User: A phenylalanine sits on a strand of my target, an OsmC family protein from Streptomyces. How does my 64-residue minibinder meet it?

Target: MFAASLATCVAFYAGRYLQRHGLPRAGLRVRTEFTMAADRPARVVSVRLVIVPPPALSAERHAAMLTVATHCTVHNTLHEPPVIDIGLEA

Starting binder: DHTHEFFVPFRAPASKEGMRIVSEVVDRIIKNAPDGSRVTILLDIEVTDDGIWRVRMKPIIEHN

Folding the sequences together gives this model.
């Protein structure tokens, strides 16, 4: 599920930022709301994702962590989607 | 349905297992929703001090 992939990717990158700067990760949360279409075809129609920084993270570091987390591969792929070609092998 | 909670170690192999579990729970929520329902899933990931992820999932199902 690509929305779940996005949430875990964001959490991974945010956590790695904290680790790299020697900051505790406890209290880091990623809250995601994703909504499925009620009509056909089945699809995700919206994703809202909020990063909750840990209490030890100073306000001056919030923007940097957000930037690192938003440059994750899954976010980038959704923002600039690939061409998809699905077929059968005869 | 109610919140689903599980714990996943934060390492590359654990990321594969975590994604499998999340996918199973999402599939169950969607499968159990009545036809024509709007399904929103709250997916909350908390990272703990020991690098274990606490994952909570809550469905919100809206009927016509």
């Amino acid at each position: 599920m690509f929305a779940a992939s996005l949430a875990t990717c964001v959490a991974f990158y945010a956590g790695r930022y904290l680790q790299r700067h020697g900051l505790p990760r406890a209290g880091l949360r990623v809250r995601t709301e994703f909504t499925m279409a009620a009509d056909r075809p089945a699809r995700v129609v919206s994703v809202r994702l909020v990063i909750v920084p840990p209490p030890a993270l100073s306000a001056e570091r919030h923007a940097a962590m957000l930037t690192v987390a938003t440059h994750c591969t899954v976010h980038n792929t959704l923002h600039e989607p690939p061409v998809i070609d699905i077929g059968l092998e005869a | 349905d109610h919140t689903h909670e599980f714990f996943v170690p934060f390492r590359a192999p654990a990321s594969k297992e975590g994604m499998r579990i999340v996918s199973e729970v999402v599939d169950r929520i969607i499968k159990n929703a009545p036809d024509g329902s709007r399904v929103t899933i709250l997916l909350d990931i908390e990272v703990t001090d020991d690098g274990i992820w606490r994952v909570r999932m809550k469905p919100i199902i809206e009927h016509n």

Advisor: Every structure and binding effect here is computed, so read each as a prediction rather than a measurement. That residue, target Phe34, touches binder Val26, Ile41 and Leu43. The binder's third strand pairs with the target's strand through backbone hydrogen bonds, while its helix rests against the target's helix. Each trial is compared with the baseline, the best design so far.

User: What do the replacements V39I/E46L do?

Advisor: Predicted binding is essentially unchanged. On the pairing strand, binder Ile39 adds contact with target Met36, while Leu46 still touches target Arg29 but cannot form glutamate's salt bridge. The effects may cancel, or both may be small. The baseline stays.

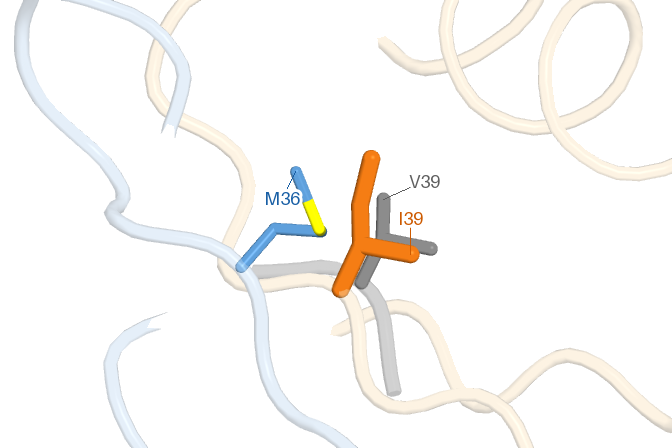
V39I beside target Met36, with the old side chain gray, the new one orange and the target blue. Here and below, any dashes link polar atoms that lie close in one sampled model; the text counts only contacts that most of the models share.

User: What about K16P/I41V?

Advisor: The pair is predicted to be harmless, without earning a place in the baseline. Binder helix position 16 has no lasting target contact either way. The smaller Val41 keeps isoleucine's backbone hydrogen bond and packing with target Phe34.

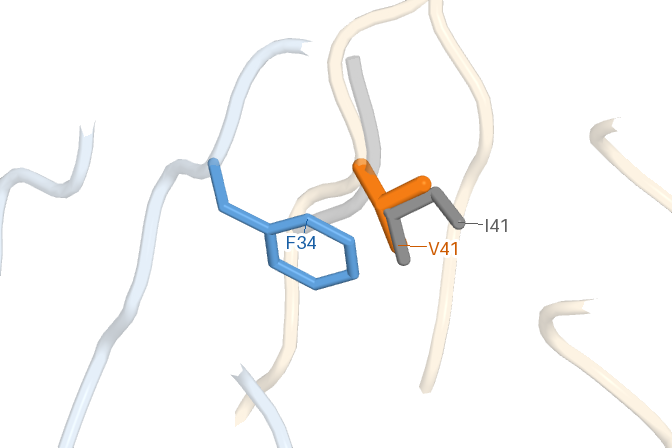
I41V beside target Phe34.

User: And I45V/D49H?

Advisor: It ranks about level and is set aside. Binder Val45 retains target Thr8 and the backbone bond to Val30, but no longer reaches Ala7 or Ala11. In the binder's loop, His49 loses aspartate's contact with target Ala26.

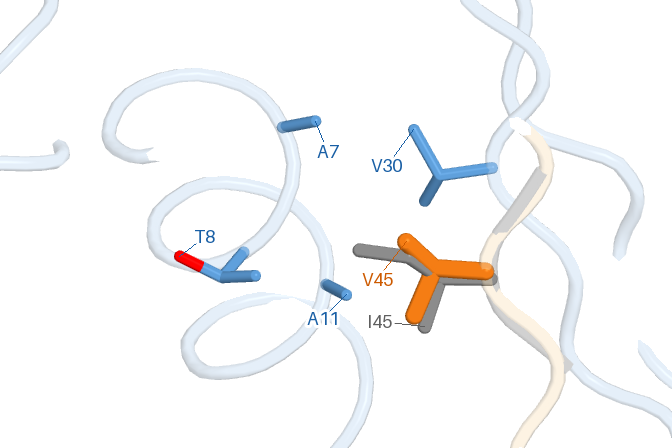
I45V with target Ala7, Thr8, Ala11 and Val30.

User: How does V26Y/I41H fare?

Advisor: It is expected to hurt. Binder Val26 and Ile41 both lie against target Phe34 in the baseline, and a bulky tyrosine with a polar histidine may suit that greasy spot poorly. The variant cannot be placed reliably, however, so its contacts are unknown.

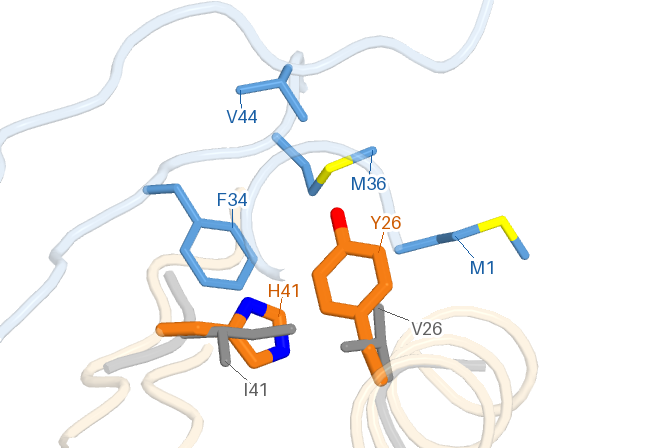
V26Y/I41H with target Met1, Phe34, Met36 and Val44.

User: What happens with L43A/D44E?

Advisor: Predicted binding holds steady, and so does the baseline. Binder Ala43 gives up leucine's packing against target Ala4 and Phe34 but keeps the backbone bond to Thr32. At binder position 44, the longer glutamate moves the salt bridge from target Arg29 to Arg31.

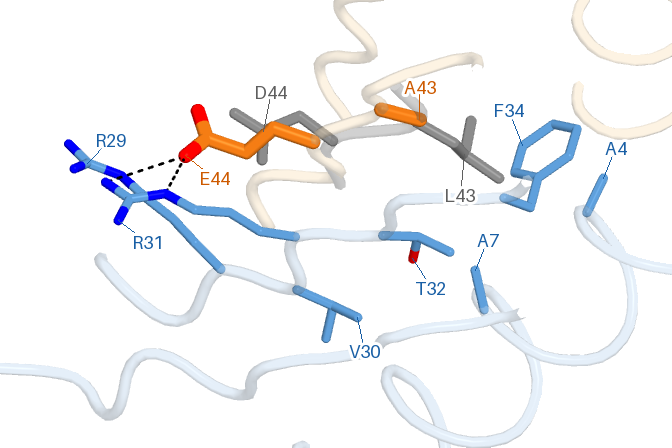
L43A/D44E with target Ala4, Ala7, Arg29, Val30, Arg31, Thr32 and Phe34.

User: And I45W/E46D?

Advisor: This is expected neither to help nor to hurt, and is not kept. Binder Trp45 loses target Ala7 but hydrogen-bonds to Thr8, while the shorter Asp46 touches target Arg29 without a salt bridge. Position 45 evidently accommodates quite different sizes.

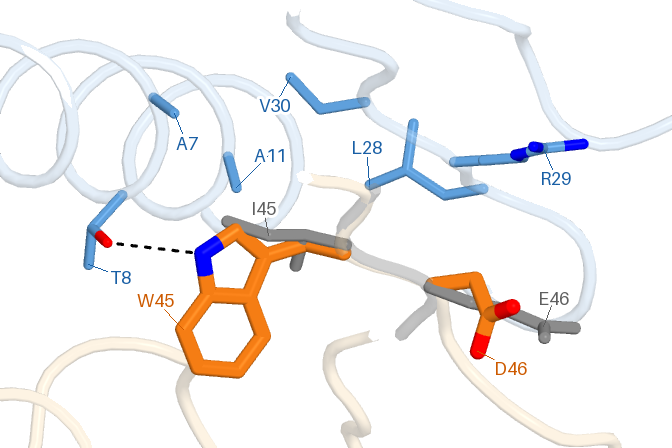
I45W/E46D with target Ala7, Thr8, Ala11, Leu28, Arg29 and Val30.

User: What about L43F/E46M?

Advisor: It ranks alongside the baseline, which stands. Binder Phe43 trades target Phe34 for Ala7, and Met46 rests on target Arg29 without pairing charges. That salt bridge again appears dispensable.

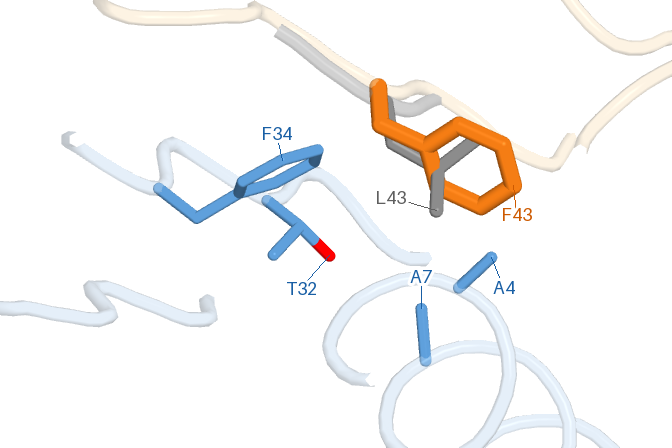
L43F with target Ala4, Ala7, Thr32 and Phe34.

User: And F10Q/R38K?

Advisor: Predicted binding is about the same, so neither is adopted. On the binder's second strand, Gln10 loses phenylalanine's contact with target Phe12. Binder Lys38 preserves both the positive charge and the contact with target Thr35.

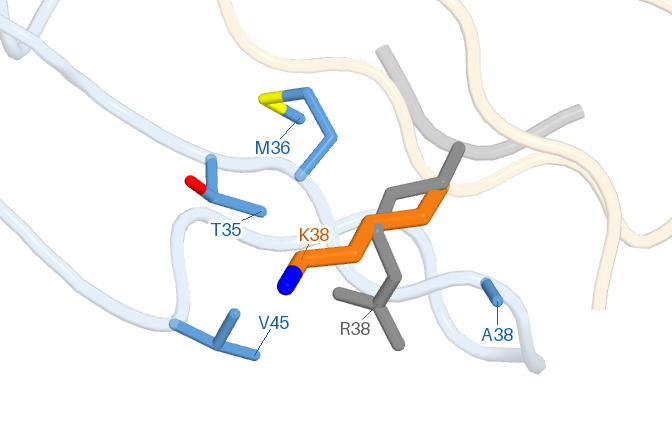
R38K with target Thr35, Met36, Ala38 and Val45.

User: What does D1S/R11E do?

Advisor: It is predicted to boost binding greatly and becomes the baseline. Neither binder position, at the chain's start and on the second strand, steadily touches the target before or after. Yet the binder's helix shifts its contacts: Met19 leaves target Ala4 and Ser5 and gains Phe12, Val22 moves from target Ala4 to Thr8, and Ser23 hydrogen-bonds to the backbone of target Met1. Altered charge might favor this arrangement, but direct contacts do not explain the gain, and neither replacement can be credited alone.

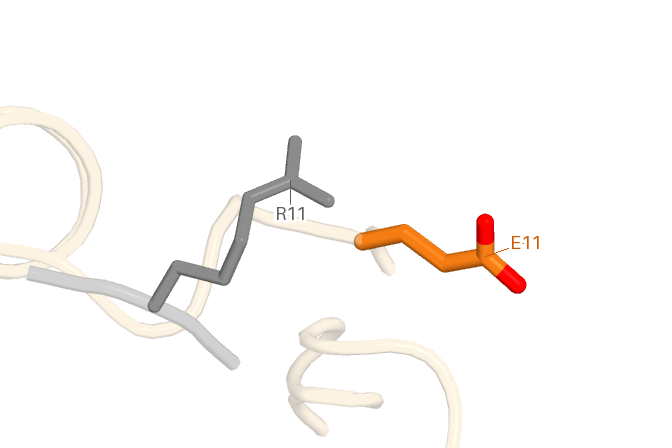
R11E, with the old binder laid onto the new pose and no target residue near enough to draw.

User: How about D27E/E46D?

Advisor: Predicted binding is sharply reduced. Binder Glu27, on the helix, leans on target Met1, which aspartate only grazes, and binder Ser23 loses its bond to that residue. Binder Asp46 keeps the salt bridge to target Arg29. Disturbance near Met1 is a possible cause.

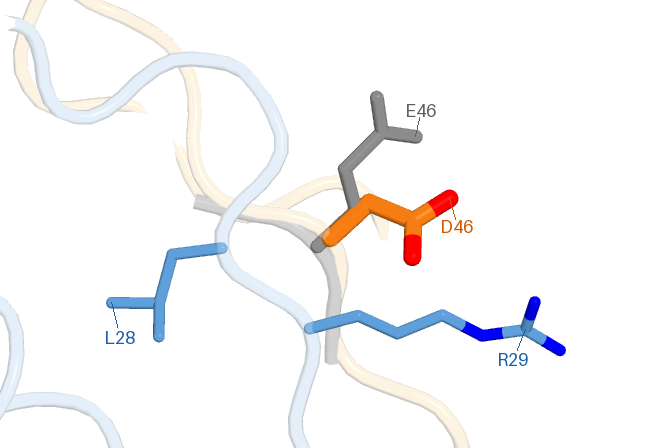
E46D with target Leu28 and Arg29.

User: And S37K/E46D?

Advisor: It ranks worse. Binder loop position 37 only brushes target Ala37 and Ala38 either way, and Asp46 keeps its salt bridge. Binder Ser23, Val39 and Thr40 lose contacts with target Met1, Met36 and Glu33, respectively. E46D appears in both setbacks, but is tolerated alongside I45W on the earlier baseline, so its role is uncertain.

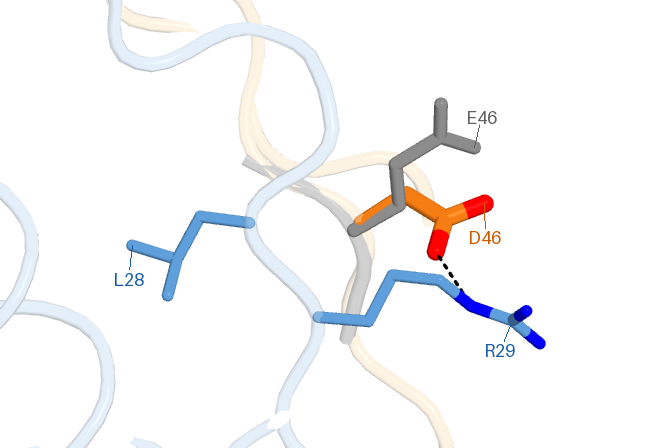
E46D beside target Leu28 and Arg29.

User: What comes of A14L/R38E?

Advisor: The pair is predicted to be very harmful. Binder loop residue 14 goes from skimming target Phe12 to lying against Thr8, while binder Met19 and Val22 both lose Thr8 and Met19 also loses Phe12. Leucine may be displacing the helix. Binder Glu38 still touches target Thr35, though its reversed charge could also matter.

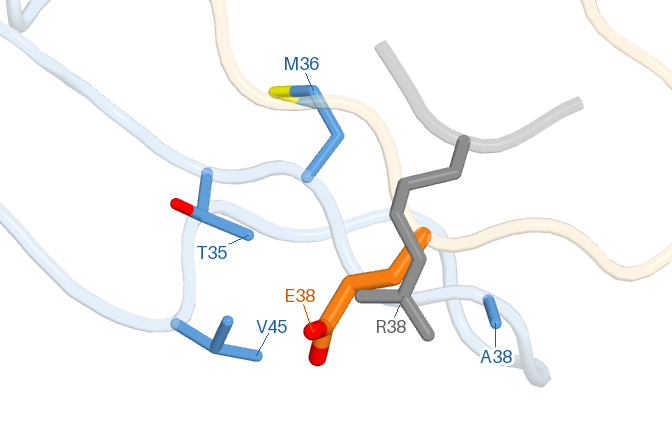
R38E with target Thr35, Met36, Ala38 and Val45.

User: And V39R/D49G?

Advisor: This is predicted to diminish binding. Binder Arg39 keeps target Met36 and adds a hydrogen bond to the Ala37 backbone. Gly49, however, forfeits the hydrogen bonds and salt bridge that binder Asp49 makes with target Arg25 in this baseline. That loss may outweigh the gain, although histidine is tolerated at 49 in the starting design, which lacks those bonds.

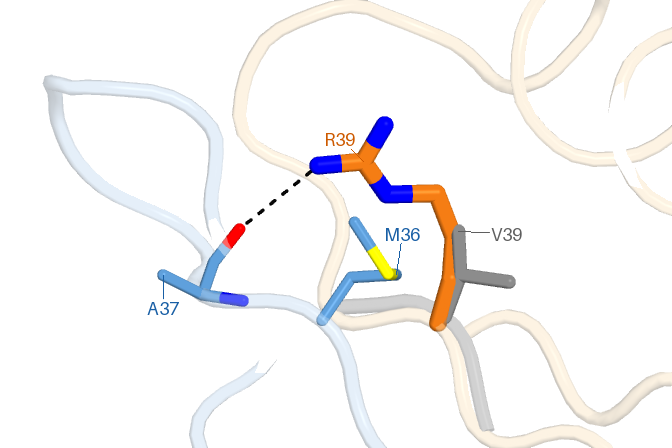
V39R with target Met36 and Ala37.

User: What about S23K/V39T?

Advisor: Predicted binding is improved, and both replacements join the baseline. Binder Lys23 makes only glancing contact and loses serine's hydrogen bond to the backbone of target Met1, but binder Asp27 now bonds there. Thr39, branched like valine, keeps the backbone bond and packing with target Met36. The contacts do not reveal which replacement helps.

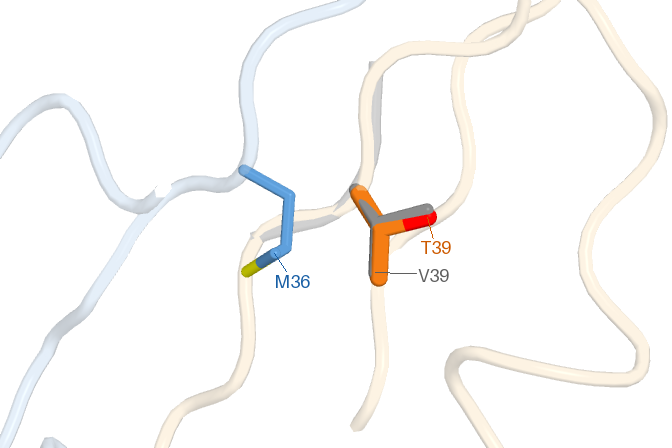
V39T beside target Met36.

User: How does V22L/V26L fare?

Advisor: It ranks far worse. Binder Leu22 sits on target Ala4 instead of Thr8, while Leu26 keeps target Ala4 and Phe34. Binder Asp27 loses its bond to target Met1, and Leu43 loses target Ala7. The longer side chains may push the helix out of a close fit.

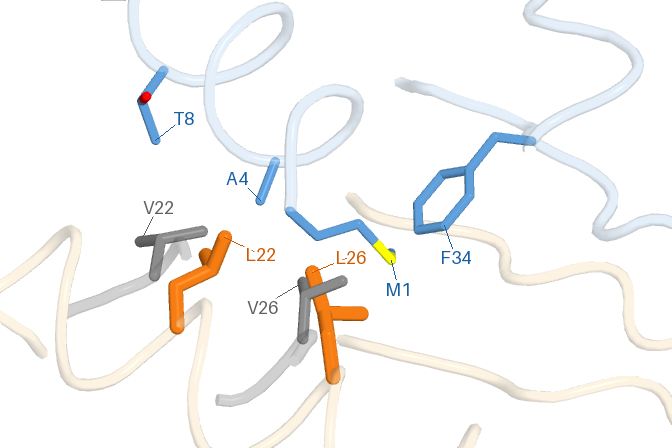
V22L/V26L with target Met1, Ala4, Thr8 and Phe34.

User: And S15I/V22T?

Advisor: It is expected to hurt badly. In the binder's loop, Ile15 settles against target Phe12, which serine scarcely reaches, and binder Met19 loses that ring. Binder Thr22 shifts from target Thr8 to Ala4. Competition for Phe12, or a hydroxyl in a nonpolar contact, could be responsible.

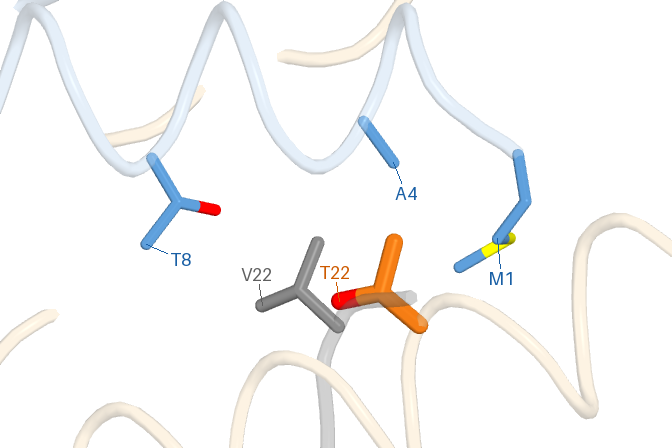
V22T with target Met1, Ala4 and Thr8.

User: What does D27L/I30K do?

Advisor: Predicted binding is greatly reduced. Binder Leu27 touches target Met1, but its side chain cannot make aspartate's hydrogen bond. Binder Lys30 keeps target Met36 and loses Met1, placing a charge where isoleucine spans two methionines. Either change could be costly.

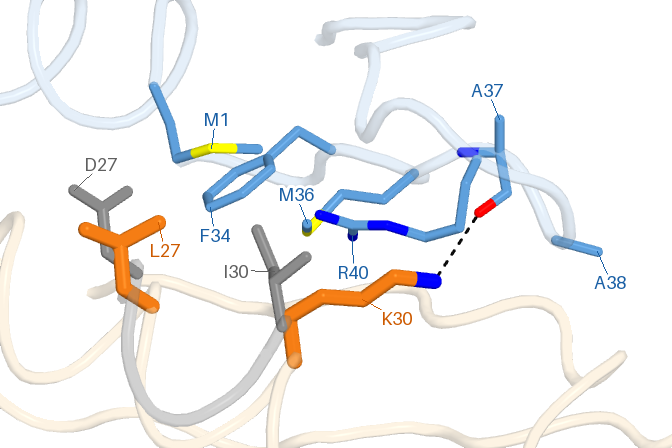
D27L/I30K with target Met1, Phe34, Met36, Ala37, Ala38 and Arg40.

User: Which design comes out best?

Advisor: The one carrying D1S/R11E/S23K/V39T, which ranks far better than the start and has a confidently predicted interface.

Final binder: SHTHEFFVPFEAPASKEGMRIVKEVVDRIIKNAPDGSRTTILLDIEVTDDGIWRVRMKPIIEHN

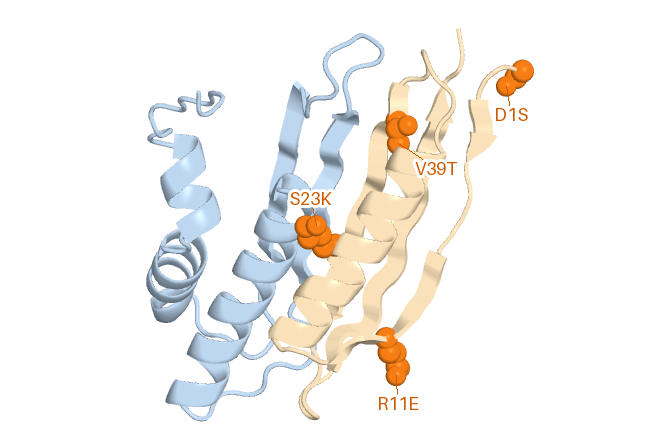
The final complex, with the target pale blue, the binder pale orange and side chains that differ from the start as orange spheres.

User: What does this target want from a binder?

Advisor: The predictions favor a strand whose positions 39, 41, 43, 45 and 47 pair with the backbone of target Met36, Phe34, Thr32, Val30 and Leu28. Side chains there have some freedom: valine, isoleucine or threonine at 39, a branched nonpolar residue at 41, and nonpolar residues of varied size at 43 and 45. An acid at binder 44 meets a target arginine, and Asp49 holds the loop near target Arg25.

The binder's helix looks less forgiving. The favored arrangement puts Met19 on target Thr8 and Phe12, compact valines at 22 and 26 against target Thr8, Ala4 and Phe34, Asp27 at the backbone of target Met1, and nonpolar Ile30 between target Met1 and Met36. The predictions also favor keeping binder Ser1 with Glu11, and Lys23 with Thr39.

They argue against enlarging the helix valines, adding polarity at binder 22, 30 or 41, placing large nonpolar residues at 14 or 15, and replacing Asp27. Each warning comes from paired replacements, so the blame on any single position remains an inference.